Recognition of a 4-vinyl reductase 4VR domain-containing protein by a helical minibinder

The site on this bacterial 4-vinyl reductase 4VR domain-containing protein posed a problem of mixed chemistry. Its helices presented a nonpolar surface of alanine, isoleucine, methionine and phenylalanine, bordered by lysine, arginine and glutamate. A partner had to cover the former while accommodating charges of both signs.

Target sequence: MADPRDMILGEIQVAASKAMGSSAGAMMRQAGLKASHKIWPELPAGLSVEEAGKIMREGISGIKGFGSFSACEEDGLVKIAFSDCYFASLSADSGQPCGQQPICYFGFGLVEETLARLTGKRTKVELISRDEANGVCHETATPR

Starting binder, 79 residues: SPSDVFLEALAEILEIMRSVLIRRQAAGEALSEEQRSSFLELADVVMDNLPDFASDGASEDIIERARRAAERFRRALNQ

Modelled complex:
Amino acid sequence: MADPRDMILGEIQVAASKAMGSSAGAMMRQAGLKASHKIWPELPAGLSVEEAGKIMREGISGIKGFGSFSACEEDGLVKIAFSDCYFASLSADSGQPCGQQPICYFGFGLVEETLARLTGKRTKVELISRDEANGVCHETATPR
Amino acid sequence: SPSDVFLEALAEILEIMRSVLIRRQAAGEALSEEQRSSFLELADVVMDNLPDFASDGASEDIIERARRAAERFRRALNQ
Repeated sequence: MADPRDMILGEIQVAASKAMGSSAGAMMRQAGLKASHKIWPELPAGLSVEEAGKIMREGISGIKGFGSFSACEEDGLVKIAFSDCYFASLSADSGQPCGQQPICYFGFGLVEETLARLTGKRTKVELISRDEANGVCHETATPR
Repeated sequence: SPSDVFLEALAEILEIMRSVLIRRQAAGEALSEEQRSSFLELADVVMDNLPDFASDGASEDIIERARRAAERFRRALNQ
């Protein structure tokens, strides 16, 4: 029996890939920003990146399709990972590579806004690389 | 709950996708039959699965907000 969250997320990715055009990433990023405030109406402030990462991982797991989330700070740079996301299984069907699908940008916007709320750091999240062997998308959150 | 979190994300995604439809209509850019079919399938899958979230303990408020988002999205397809 299919999980209704997976069914719905799959249809979102198909529809977005076919119909949102070149602005799909920016639009999905905006949706993620707005979702931050709906998912977490209230959040603590002044947290470290690592503390913020734990809160975000718990909330993001509720969406399901983004797999495991982590965030840490190394050498003043915020590094982000999404592991084992469901959307990797859809990349061949959508024609868009894993890590570059419109739904991935929803995750980027969600992280950008939520990180700013928890830590005060306003950032842009961008894909750096995809580790296909381990199923990990590596991103950075760089200062805006 | 996890179901509440999912439905909050879903509602925002549907609203942004609806805004794309409205912008295309204002620009005179028709959807292809394939594009329209994928949007309709999305709306139908959402509507068909909302009762499952009630059974999983999602709040009635967020289920209703997600339902309204899906209905607004579907309505935009008919414009």

The binder met the site mainly through its first two helices. Each candidate was made from the current lead, the best design up to that point, and compared with it. Every structure and binding outcome described here was computed, and none came from measurement.

Candidate 1. For Glu12Trp, the prediction was that binding deteriorated sharply. In binder helix 1, Glu12 had rested against target Lys34, Ala35 and Lys38, a basic patch suited to a carboxylate. The mutant could not be placed reliably on the target, so lost charge complementarity and excess bulk remained only possible causes.

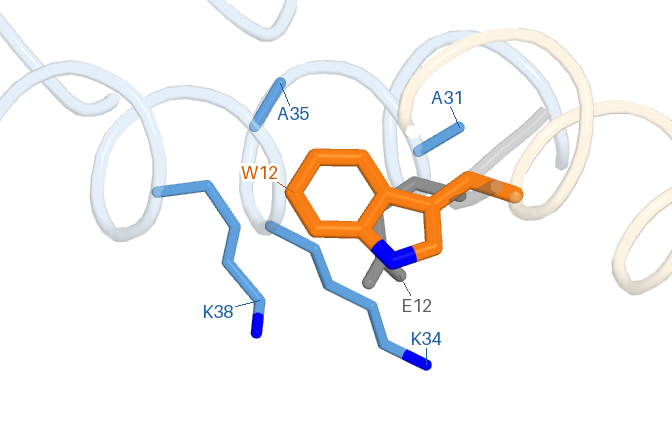
Glu12Trp, with the old side chain gray, the new one orange, and target Ala31, Lys34, Ala35 and Lys38 blue. In every panel, a dashed line is a polar contact in that particular model; the text goes by what most predictions agree on, which may be fewer bonds.

Candidate 2. Binding was examined for Glu8Asp with Gln35Asn, and the computed result was a large loss relative to the current lead. Glu8 in helix 1 had touched target Lys38, while Gln35 in helix 2 had lain against target Lys18 and Ala19, hydrogen-bonding to the Lys18 backbone. Each mutation kept the functional group but removed a methylene, suggesting a problem of reach. The bound arrangement was uncertain, and neither mutation could be blamed alone.

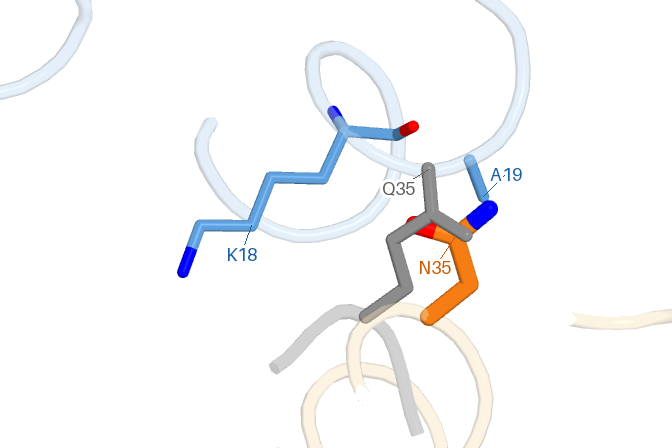
Gln35Asn beside target Lys18 and Ala19.

Candidate 3. When Met17Phe was assessed, the binder was predicted to underperform the current lead. The ring, in helix 1, retained methionine's contacts with target Ala15, Ala16 and Met20 but not Met28, and binder Phe6 and Ala9 lost touch with target Ile63. A flexible side chain perhaps fitted this nonpolar surface better than a rigid one.

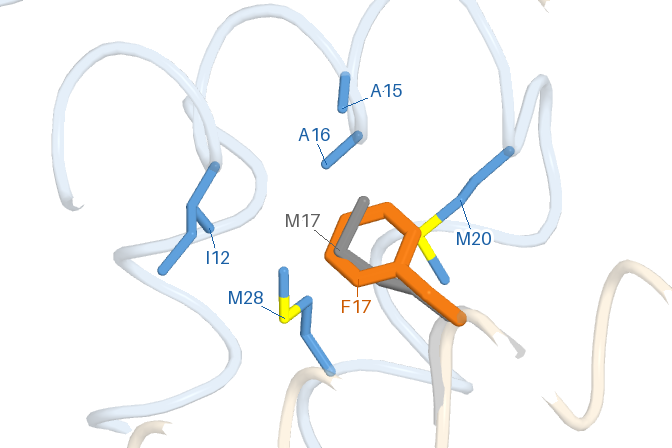
Met17Phe among target Ile12, Ala15, Ala16, Met20 and Met28.

Candidate 4. As modelled, the Phe6Val variant engaged the target far less strongly than the current lead did. Phe6, early in helix 1, had spanned target Arg5, Ile8, Leu9 and Ile63. Valine kept only Leu9 of these and picked up target Tyr86, while binder Ile13 parted from target Phe106. The small side chain apparently could not replace the ring's broad surface.

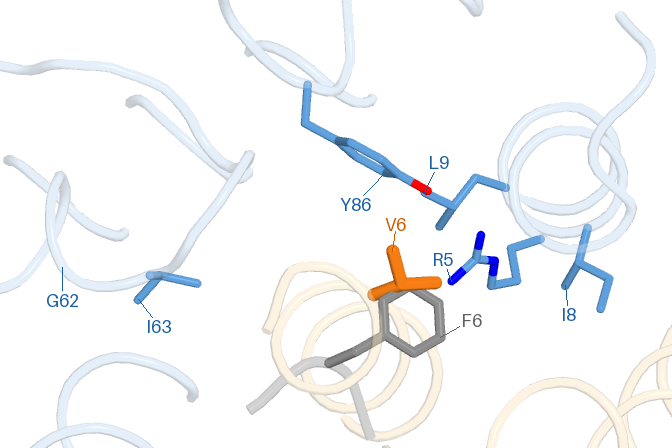
Phe6Val with target Arg5, Ile8, Leu9, Ile63 and Tyr86.

Candidate 5. If Glu34Gln were made, the calculation indicated, binding would be severely compromised. Glu34 in helix 2 had formed a salt bridge with target Lys18, whereas glutamine, similar in size but neutral, held no lasting contact. Loss of the ion pair was a plausible cause in this design, although binder Phe6 and Ala9 also left target Ile63.

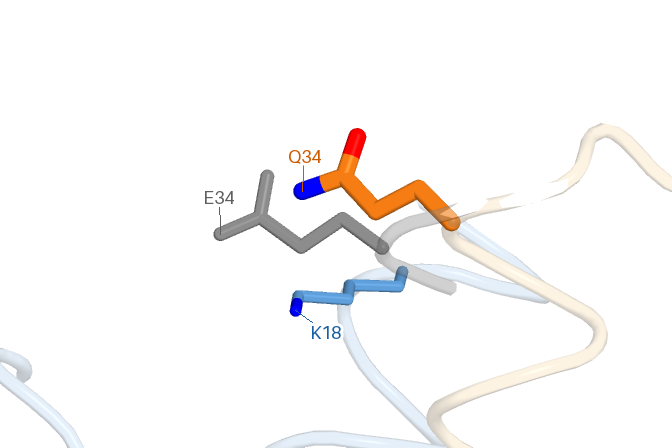
Glu34Gln near target Lys18.

Candidate 6. Given Glu41Asn, the binder was expected to bind the target better. Glu41 in helix 2 had pressed against target Glu11, bringing negative charges together. The shorter, neutral asparagine only grazed that residue, so the gain probably came from relief of repulsion. This candidate became the current lead.

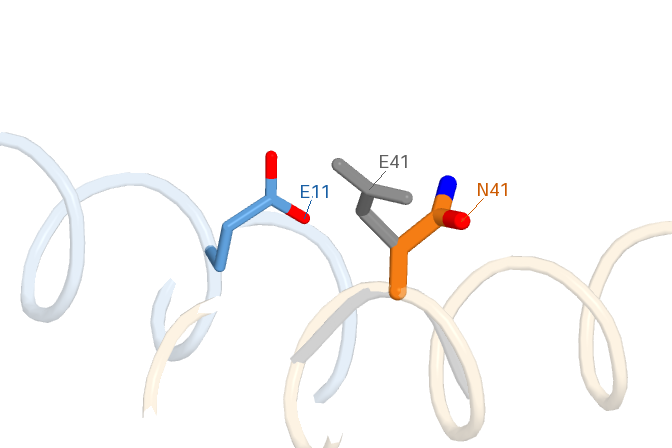
Glu41Asn opposite target Glu11.

Candidate 7. For Asn49Asp, predicted binding held about steady. Amide and carboxylate alike rested on target Pro4 from helix 2. A hydrogen bond appeared between binder Asn41 and target Glu11 without evident benefit, and the mutation was not kept.

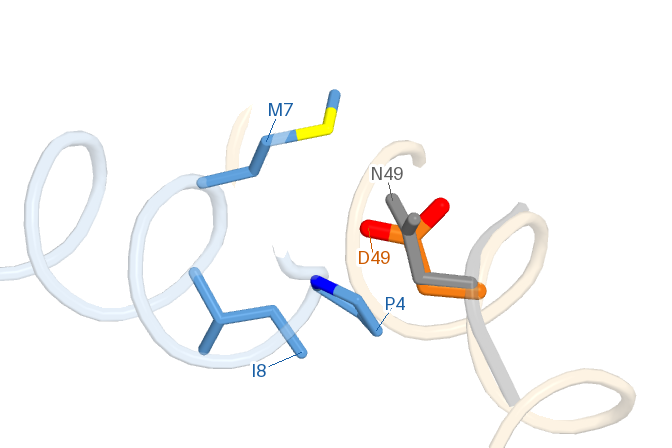
Asn49Asp near target Pro4, Met7 and Ile8.

Candidate 8. Examination of Phe6Met gave a large computed loss relative to the current lead. The ring had covered target Arg5, Ile8, Leu9 and Ile63, and with methionine no dependable complex emerged. Together with the valine result, this suggested that nonpolar character was insufficient without the size or flat shape of phenylalanine.

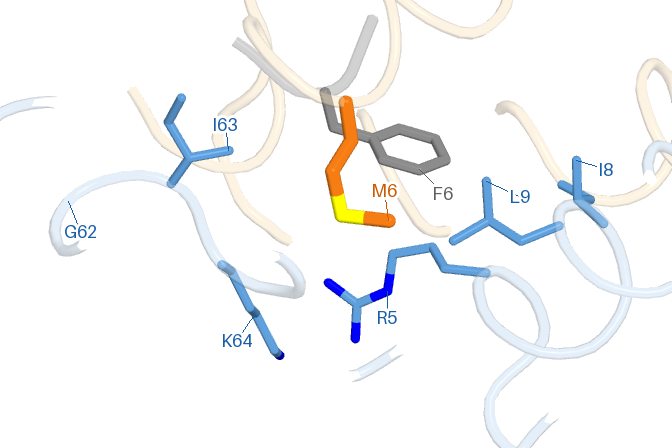
Phe6Met among target Arg5, Ile8, Leu9 and Ile63.

Candidate 9. Assessed together, Ile13Thr and Leu42Asp left the binder far behind the current lead in predicted binding. Ile13 in helix 1 had met target Ile12, Met28 and Phe106, and Leu42 in helix 2 had met target Glu11 and Ile12. The mutant's position on the target was unresolved. Burying polar groups is costly, and aspartate might also have repelled Glu11, but the two mutations' effects could not be separated.

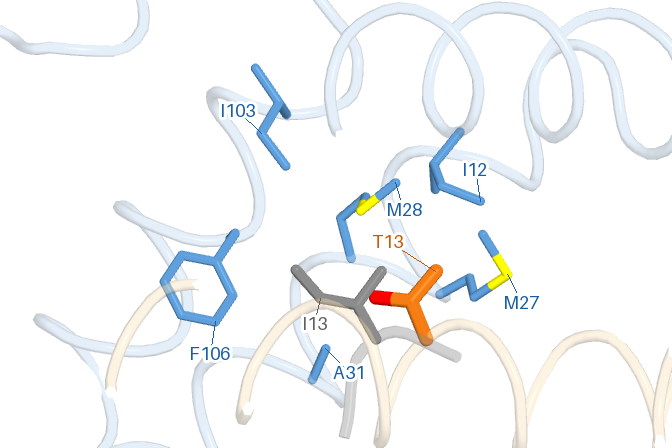
Ile13Thr with target Ile12, Met28 and Phe106 among its neighbours.

Candidate 10. In the model, the variant with Ser3Asp and Val5Thr engaged the target more strongly than the current lead did. At the start of helix 1, Ser3 had lacked a stable partner, but Asp3 formed a salt bridge with target Arg5, as did binder Asp56. Thr5 preserved valine's contacts with target Ile39 and Gly62 and added Ile63, which binder Phe6 and Ala9 relinquished. The ion pairs offered a reasonable explanation, though neither mutation was tested alone. Both were carried forward.

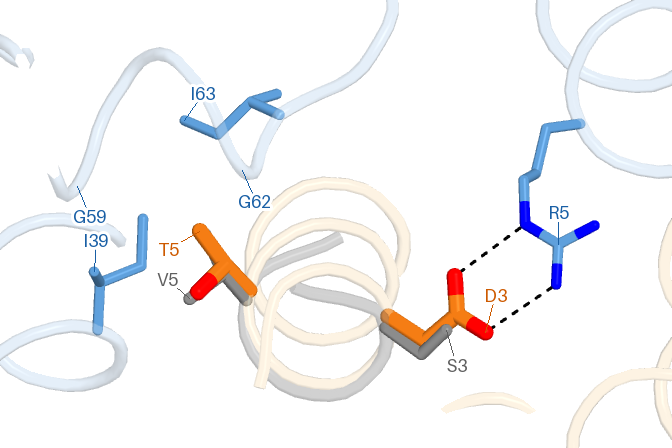
Ser3Asp and Val5Thr with target Arg5, Ile39, Gly62 and Ile63.

Candidate 11. If Ser38Tyr were made, binding would be improved, according to the prediction. Serine in helix 2 had merely brushed target Glu11, Val14 and Ala15, whereas tyrosine lay across target Val14, Lys18 and Ala19, and binder Phe39 gained target Met20. The added packing presumably outweighed the contacts lost, including the salt bridge from binder Glu34 to target Lys18, which was evidently dispensable in this setting. Tyr38 joined the current lead.

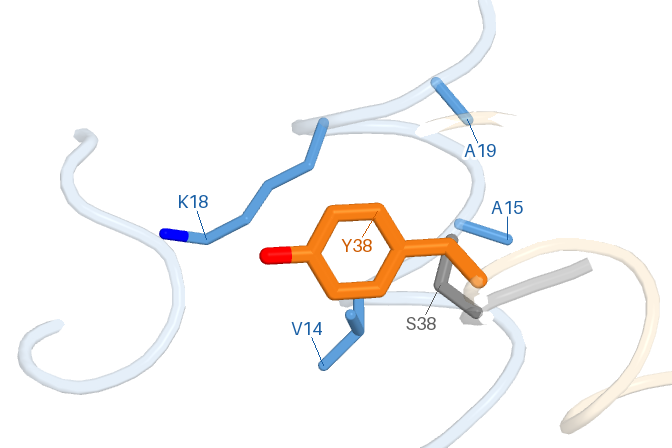
Ser38Tyr beside target Val14, Ala15, Lys18 and Ala19.

Candidate 12. Given Glu8Leu, the binder was expected to bind much as before. Leucine maintained the contact with target Lys38 and added target Ile39. Either the charge at this helix 1 position mattered little or nonpolar packing compensated for it. Glu8 was retained.

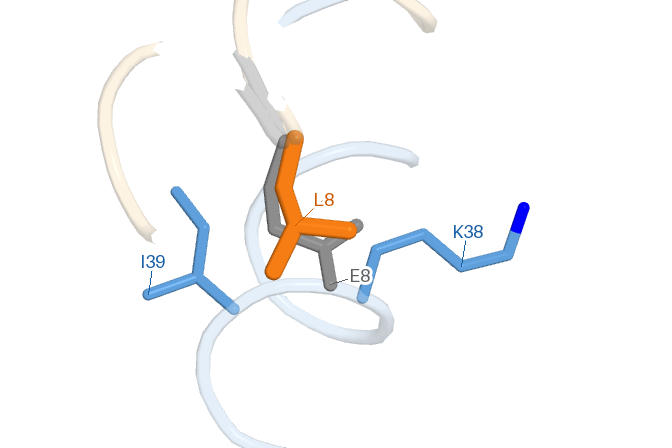
Glu8Leu next to target Lys38 and Ile39.

Candidate 13. The computed verdict on Asn41Ser was that binding stayed about level. Serine hydrogen-bonded to target Glu11, which asparagine had hardly reached. The similar showing of these neutral residues supported charge removal as the source of the earlier gain. Asn41 remained.

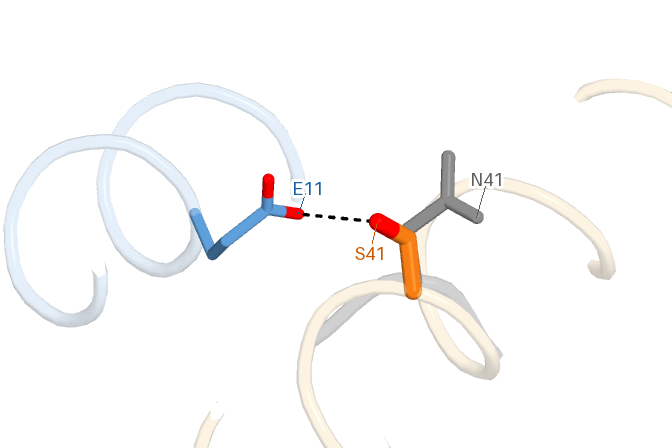
Asn41Ser opposite target Glu11.

Candidate 14. Pro2Ala was examined, and the modelled result was approximate parity with the current lead. At the tip of helix 1, alanine settled against target Gly62, which proline had only skimmed. This peripheral contact seemed to count for little, and the mutation was not adopted.

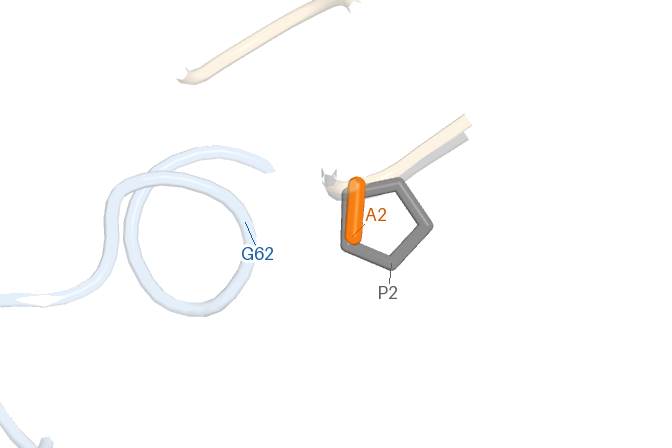
Pro2Ala near target Gly62.

Candidate 15. With Phe6Met and Glu12Arg, the binder was predicted to underperform the current lead by a wide margin. The mutations removed the ring resting on target Arg5, Ile8 and Leu9 and reversed a charge paired with target Lys38. No trustworthy bound structure resulted. Repulsion was plausible, but Phe6Met alone had already been very damaging, so arginine's share was unknown.

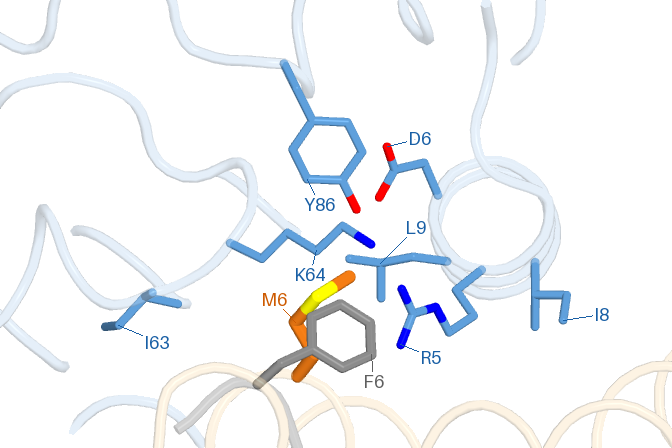
Phe6Met in the vicinity of target Arg5, Ile8, Leu9 and Ile63.

Candidate 16. If Arg23Glu and Val45Ala were made, predicted binding would be essentially untouched. In helix 1, Glu23 gave up arginine's contact with target Met27. In helix 2, Ala45 kept target Glu11 but lost Met7 and Ile8, while binder Asn49 gained Ile8. Both positions appeared tolerant, although opposing effects could have cancelled. Neither mutation was kept.

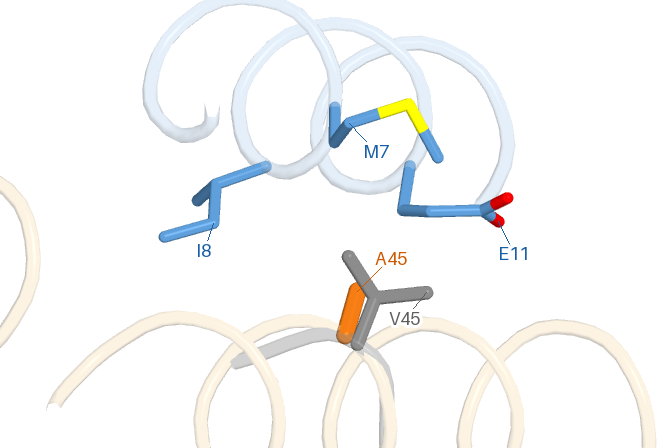
Val45Ala beside target Met7, Ile8 and Glu11.

The best design overall was candidate 11, which carried Ser3Asp, Val5Thr, Ser38Tyr and Glu41Asn. It was predicted to bind far better than the starting binder, with a confidently modelled interface.

Final sequence: SPDDTFLEALAEILEIMRSVLIRRQAAGEALSEEQRSYFLNLADVVMDNLPDFASDGASEDIIERARRAAERFRRALNQ

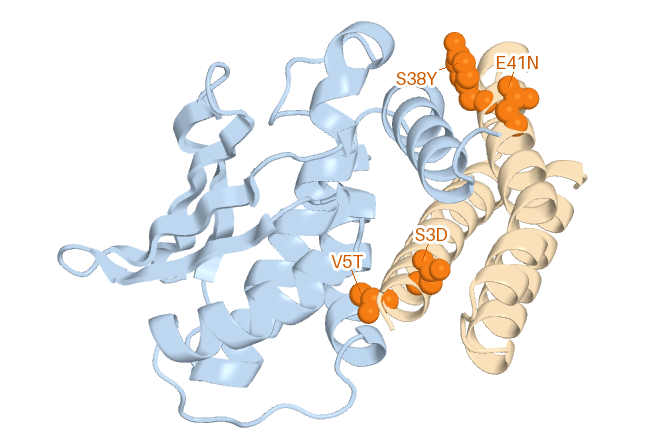
The whole final complex, with the target pale blue, the binder pale orange and the side chains that differ from the start as orange spheres.

The predictions favored a binder with a nonpolar centre: an aromatic ring at position 6 against target Arg5, Ile8 and Leu9, methionine rather than phenylalanine at 17, and hydrophobic residues at 13 and 42, the last pair tested only jointly. Around it, they favored tyrosine at 38, a small neutral residue at 41 facing target Glu11, and Asp3, facing target Arg5, in combination with Thr5. Glutamates at binder positions 12 and 34 were best retained near the target's lysines, although the salt bridge from 34 did not persist. Positions 2 and 49, and 23 with 45, tolerated the mutations tried, and position 8 accepted leucine. The predictions argued against replacing the ring at 6 with valine or methionine, putting tryptophan at 12, making the centre polar, shortening 8 and 35 together, or setting an acid against target Glu11.